Editing a nanobody against a DUF1273 protein

The target is a DUF1273 domain-containing protein from Bacillota.

Target sequence: MDQMEQEALKMREKTVCFTGHRIIEPEKRASLFAQLIDEIKSLLEAGYRYFGAGGALGFDTLAAQAVLKLREEYPQIRLILVLPCKEQTRGWPAADVDIYNEILHQADKVVYTAEHYYRGCMFKRNRHLVDNSSVCICYLTSDHGGTAYTVRYAQSQQLKIVNLADTI

Starting nanobody, numbered sequentially rather than by an antibody scheme: EVQLLESGGGEVQPGGSLRLSCAASGFTISSYAMSWYRQAPGKQREWVSVIRRDGSTDYAESVKGRFTISRDNAKNTLYLQMSSLRAEDTAVYYCAKYRVVGIDFETYWGQGTLVTVKP

All structures here are computer models, and every effect on binding is predicted from them rather than measured.

Problem 1. The first round makes the binder edit Tyr98Thr in CDR3. What does trading a large ring for a small polar side chain do?

Solution. It is predicted to boost binding. Tyr98 lies against target Leu68, Glu102 and Gln106. Threonine keeps only Glu102 but hydrogen-bonds to it, and binder Ile103 gains a backbone hydrogen bond to target Gln65. A smaller residue may let the loop settle against the target's helices. The edit enters the parent sequence, the best design so far, on which each new round builds.

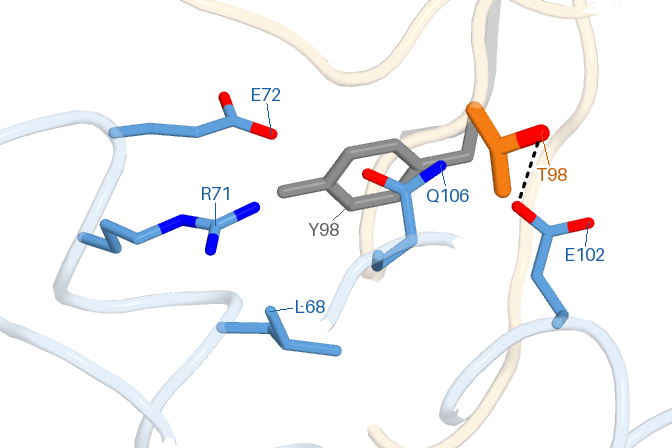
Tyr98Thr, with the old side chain gray, the new one orange, and target Leu68, Glu102, Gln106 and their neighbours blue. The close-ups each come from a single predicted structure, whose polar contacts are dashed; the discussion ignores those that don't recur across predictions.

Problem 2. Phe105Ile swaps an aromatic CDR3 residue for a branched aliphatic one. How does the design respond?

Solution. Predicted binding diminishes sharply, and the edit is dropped. Binder Phe105 sits among target Gln65, Leu68, Ile99, Glu102 and Ile103, a partly hydrophobic patch between helices. With isoleucine, the nanobody cannot be placed reliably on the target, which suggests that hydrophobicity without the ring's size and shape is insufficient.

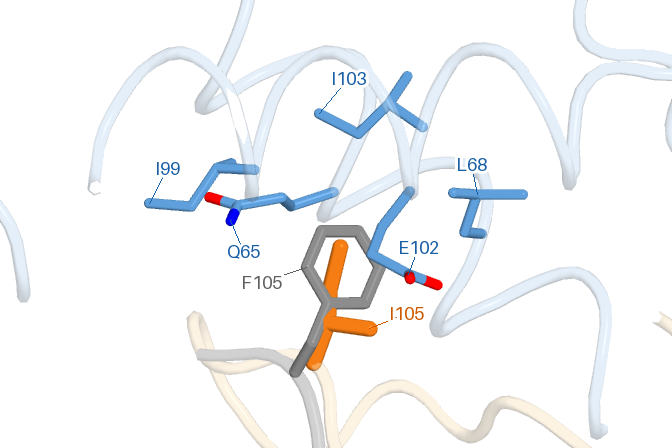
Phe105Ile with target Gln65, Leu68, Ile99, Glu102 and Ile103.

Problem 3. What happens when Ile103Pro restricts the backbone of CDR3?

Solution. Binding is predicted to stay about level, so the parent sequence keeps isoleucine. Both residues touch target Arg29 and Phe33 and make a backbone hydrogen bond to Gln65. Proline gives up contact with target Leu62 but adds a backbone hydrogen bond to Arg29, and these changes may offset each other.

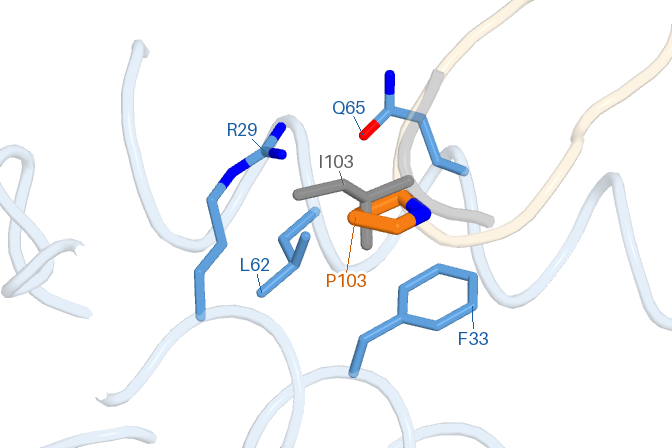
Ile103Pro with target Arg29, Phe33, Leu62 and Gln65.

Problem 4. Asp104Glu lengthens an acidic CDR3 side chain by one carbon. What is the effect?

Solution. The edit is predicted to boost binding and joins the parent sequence. Neither aspartate nor glutamate has a consistent partner on the target, so the contacts do not explain the gain.

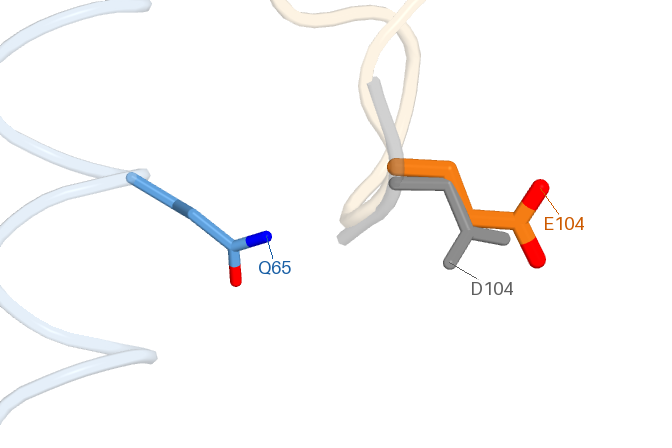
Asp104Glu shown with target Gln65.

Problem 5. Thr98Arg puts a long, positive side chain into CDR3. How does it compare with threonine?

Solution. Arginine is predicted to diminish binding greatly, and Thr98 stays. A salt bridge replaces the hydrogen bond to target Glu102, but binder Arg52 loses its bond to the backbone of target His105, and binder Phe105 loses touch with target Gln65. Making room for arginine probably disturbs more than the charge pair repays.

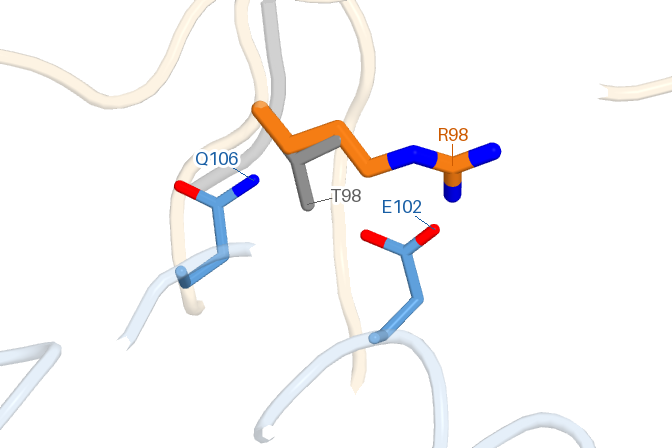
Thr98Arg with target Glu102 and Gln106.

Problem 6. This round combines a charge reversal in CDR2 with a more flexible hydrophobic residue in CDR3. How does Asp54Arg + Ile103Met fare?

Solution. The pair is predicted to boost binding, and both edits are carried forward. Binder Asp54 only grazes target Asp108, whereas Arg54 rests against target Arg78 despite their like charges. Binder Met103 keeps the contact with target Phe33 and also covers Arg29 and Ala30, though the backbone bond to Gln65 goes. Binder Arg99 now reaches target Glu72. This round alone cannot divide the credit between the edits.

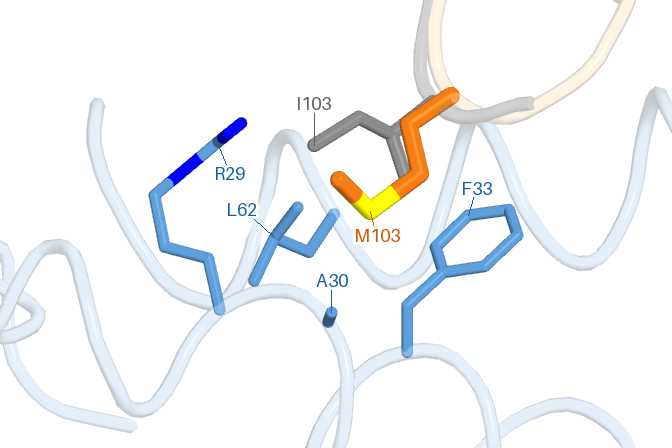
Ile103Met with target Arg29, Ala30, Phe33 and Leu62.

Problem 7. Arg53Gln removes a charge from CDR2 while keeping the position polar. What follows?

Solution. Binding is predicted to diminish, so arginine remains. Binder Arg53 forms a salt bridge with target Asp108, hydrogen-bonds to the loop backbone at Pro75 and Ile77, and lies along the similarly charged Arg71. The shorter, neutral glutamine merely brushes target Arg71 and Gln106. A new salt bridge between binder Arg99 and target Glu72 apparently does not compensate.

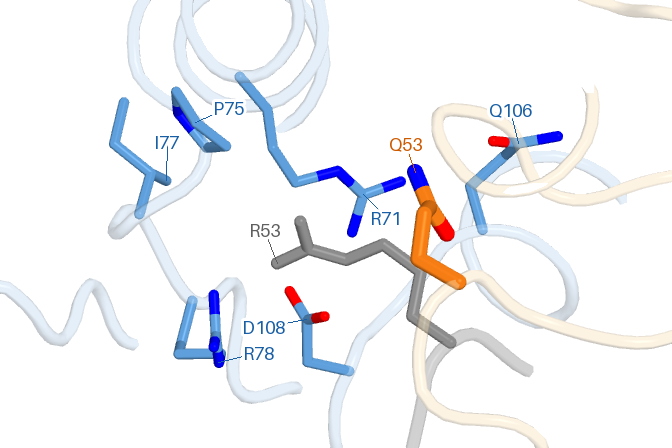
Arg53Gln with target Arg71, Pro75, Ile77, Gln106 and Asp108.

Problem 8. What comes of enlarging the aromatic ring in CDR3 with Phe105Trp?

Solution. The predicted result is much diminished binding, and the edit is set aside. Tryptophan still meets target Leu68, Glu102 and Ile103, but no longer Gln65. Binder Tyr32 and Tyr37 lose their hydrogen bonds to target Glu72 and Glu102, respectively, although binder Val100 gains a backbone bond to Glu72. The larger ring may push the surrounding interface out of register.

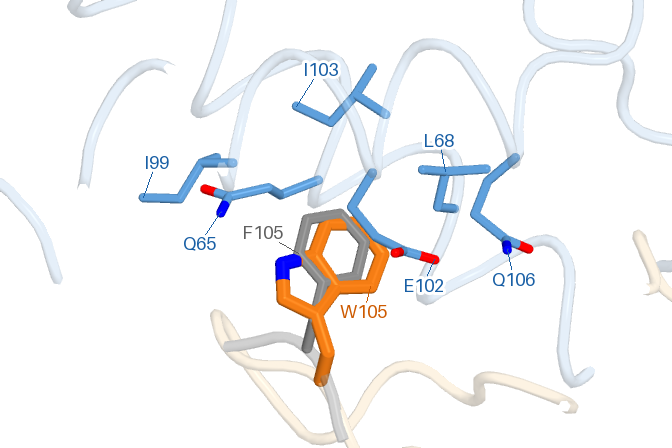
Phe105Trp with target Gln65, Leu68, Glu102 and Ile103.

Problem 9. Thr98Trp + Gly102Phe replaces two small CDR3 residues with aromatics. Which way does the prediction go?

Solution. Together they are predicted to diminish binding severely, and neither is kept. Binder Trp98 touches target Glu102 and Gln106 but lacks threonine's hydrogen bond. Binder Phe102, like the glycine before it, hardly engages the target, and binder Tyr32 loses its bond to target Glu72. Crowding at position 98 would fit the tyrosine and arginine results, but losing glycine's flexibility could matter too.

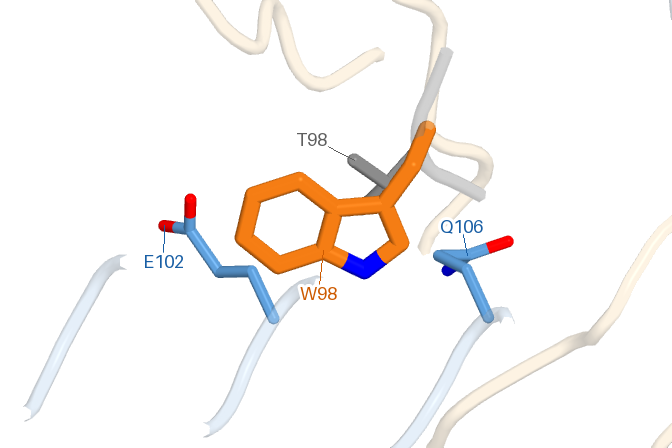
Thr98Trp with target Glu102 and Gln106.

Problem 10. Arg54Asp returns a CDR2 position to its starting residue. What does the reversal do?

Solution. Predicted binding is essentially unchanged, and the parent sequence retains Arg54. Aspartate exchanges the contact with target Arg78 for a glancing one with Asp108. Because this variant still carries binder Met103, it points to Ile103Met as the main source of the gain in round 6.

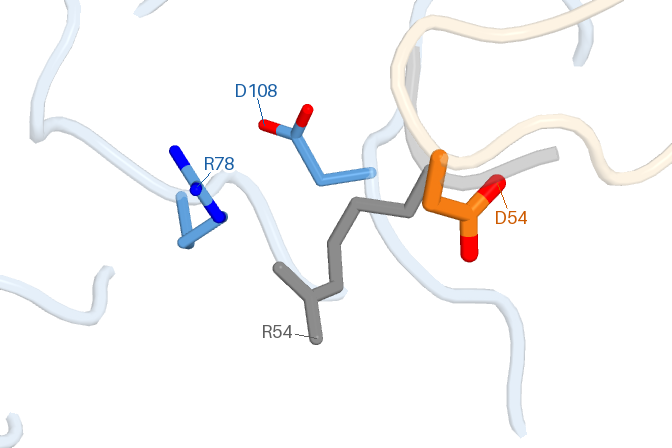
Arg54Asp with target Arg78 and Asp108.

Problem 11. How does the design take Arg52Tyr, which replaces a charged CDR2 residue with an aromatic one?

Solution. Tyrosine is predicted to diminish binding steeply and is not adopted. Binder Arg52 hydrogen-bonds to the backbone of target Leu104 and His105, near the end of a helix, where carbonyl oxygens can welcome a positive donor. The variant has no dependable modelled position, plausibly because a hydroxyl on a rigid ring cannot reproduce those bonds.

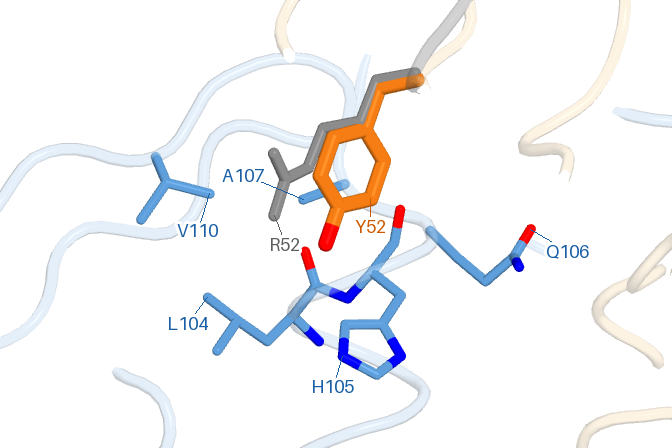
Arg52Tyr overlaid on the parent's pose, with target Leu104, His105, Gln106 and Ala107.

Problem 12. Tyr32His + Arg52Tyr edits CDR1 and CDR2 together. What is the outcome?

Solution. Modelled binding is greatly diminished, leaving the parent sequence as it is. In the parent, binder Tyr32 leans on and hydrogen-bonds to target Glu72, while Arg52 holds the target backbone. The variant's placement is too uncertain to assign contacts. Arg52Tyr alone already causes a large predicted loss, so the effect of histidine remains unknown.

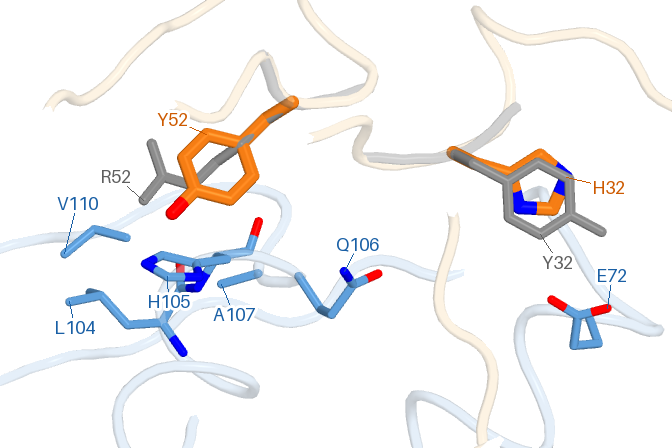
Tyr32His + Arg52Tyr overlaid on the parent's pose, with target Glu72, Leu104 and His105.

Problem 13. Arg53Lys exchanges one positive residue for another in CDR2. How do they compare?

Solution. Lysine is predicted to diminish binding by a wide margin, so Arg53 stays. It keeps the backbone bond to target Pro75 and remains near the positive Arg71, but loses the Ile77 bond, the Asp108 salt bridge and the packing against Arg71. Taken with glutamine, this suggests the site needs the reach and multiple donors of arginine's flat guanidinium group.

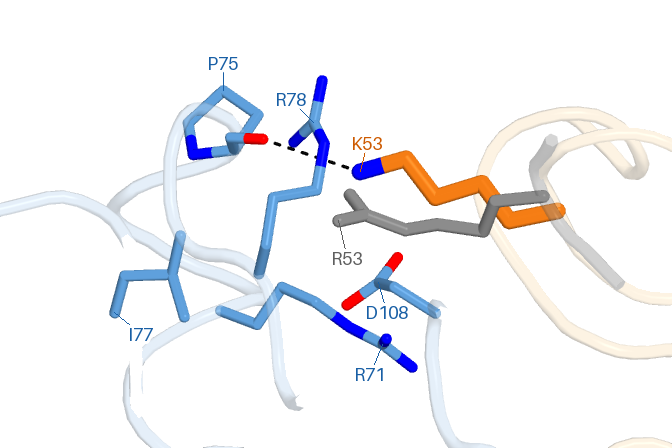
Arg53Lys with target Arg71, Pro75, Ile77, Arg78 and Asp108.

Problem 14. What does Phe105Arg do by bringing a positive charge into CDR3?

Solution. It is predicted to diminish binding heavily and is discarded. Of the ring's target partners, Gln65, Leu68, Glu102 and Ile103, arginine retains only Glu102. Binder Tyr37 and Thr98 also lose their hydrogen bonds to that glutamate. Arginine may compete for the acid while leaving the hydrophobic patch uncovered.

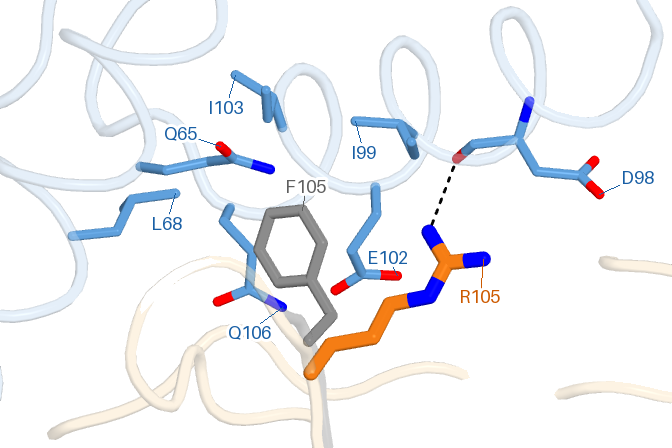
Phe105Arg with target Gln65, Leu68, Asp98, Glu102 and Ile103.

Problem 15. Phe105Gly removes the side chain and frees the CDR3 backbone. What results?

Solution. Binding is expected to diminish drastically, and phenylalanine is retained. No trustworthy arrangement of the complex emerges. Glycine has nothing to lay against target Leu68 and Ile103, and its flexibility may also unsettle the loop.

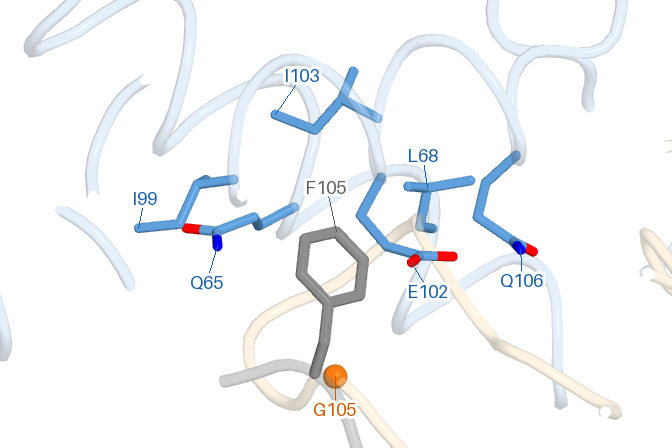
Phe105Gly overlaid on the parent's pose, with target Gln65, Leu68, Glu102 and Ile103.

Problem 16. How does a small polar amide serve at the same position, in Phe105Asn?

Solution. This edit too is predicted to diminish binding greatly and is left out. The modelling does not settle on a convincing complex, so the new contacts are unknown. An amide is probably a poor substitute for a ring beside target Leu68 and Ile103, whose side chains offer it no hydrogen bonds.

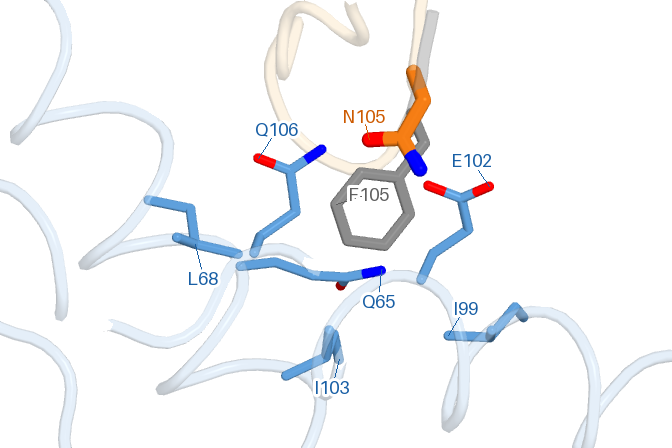
Phe105Asn with target Gln65, Leu68, Glu102 and Ile103.

Problem 17. Met103Pro + Phe105Leu reshapes two CDR3 residues while keeping both nonpolar. How does the pair perform?

Solution. Predicted binding is strongly diminished, and neither edit is carried forward. Binder Pro103 touches target Phe33 and makes a backbone bond to Gln65, but lacks methionine's contacts with Arg29 and Ala30. Binder Leu105 reaches only target Glu102. Earlier rounds make leucine the likelier cause, though it is not tested alone and losing methionine may contribute.

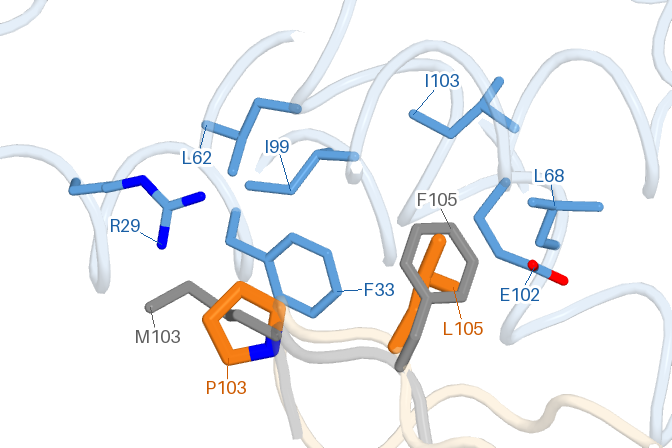
Met103Pro + Phe105Leu with target Arg29, Phe33, Leu68, Glu102 and Ile103.

Problem 18. Phe105Ile is tried again, now in a parent sequence carrying Arg54, Met103 and Glu104. What happens in this setting?

Solution. Once more it is predicted to diminish binding sharply and is dropped. Isoleucine contacts target Ile99 and Glu102 but misses Gln65, Leu68 and Ile103. Binder Val100 shifts from target Lys69 to Gln65, and binder Met103 leaves target Ala30. A new backbone bond from binder Thr98 to target Gln106 apparently cannot make up for the missing ring.

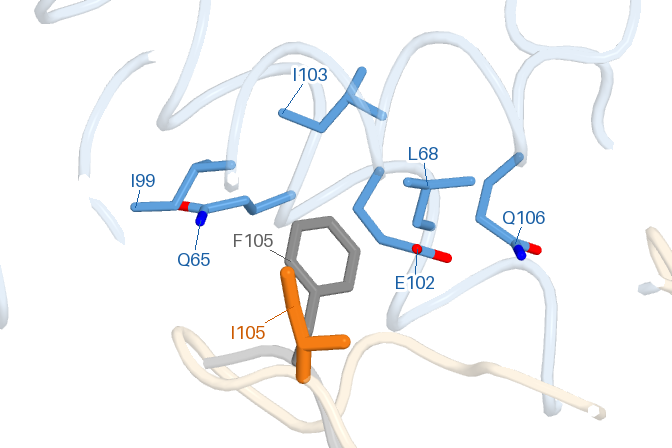
Phe105Ile with target Gln65, Leu68, Ile99, Glu102, Ile103 and Gln106.

The best design overall is the one from round 6, carrying Asp54Arg + Tyr98Thr + Ile103Met + Asp104Glu. Together these edits are predicted to boost binding greatly over the start, and the interface is modelled with confidence.

Final sequence: EVQLLESGGGEVQPGGSLRLSCAASGFTISSYAMSWYRQAPGKQREWVSVIRRRGSTDYAESVKGRFTISRDNAKNTLYLQMSSLRAEDTAVYYCAKTRVVGMEFETYWGQGTLVTVKP

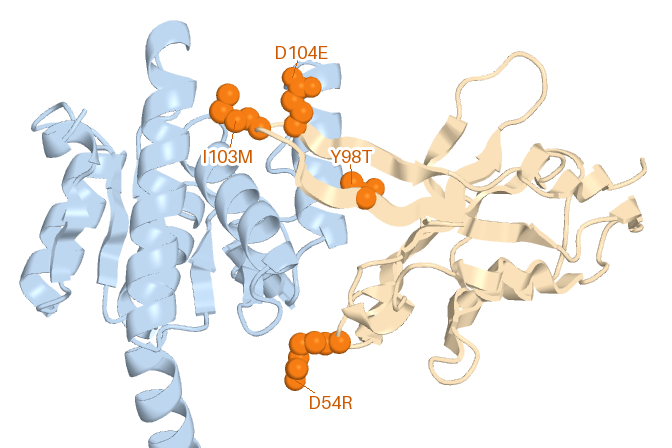
The final complex, with the target pale blue, the binder pale orange and the side chains that differ from the start as orange spheres.

Against this target, the predictions favor three binder anchors. Phenylalanine at 105 covers the patch around target Leu68 and Ile103, and every replacement tried, whether larger, smaller, aliphatic or polar, fares much worse. Arginine at 52 bonds to the target backbone at Leu104 and His105. Arginine at 53 links the target's Pro75 and Ile77 backbone with Asp108, a role that neither lysine nor glutamine fills.

Around these, the predictions favor a small hydrogen-bonding threonine at 98, facing target Glu102, and a flexible hydrophobic methionine at 103, over target Arg29, Ala30 and Phe33. Glutamate is preferred to aspartate at binder 104 for no visible reason, while position 54 accepts either arginine or aspartate. Binder Tyr32 and Tyr37 bond to target glutamates, and binder Trp47 and Val50 meet target His105, though none is tested alone. The changes to avoid are bulk at position 98 and substitutions at the anchors, even those that preserve charge or hydrophobicity.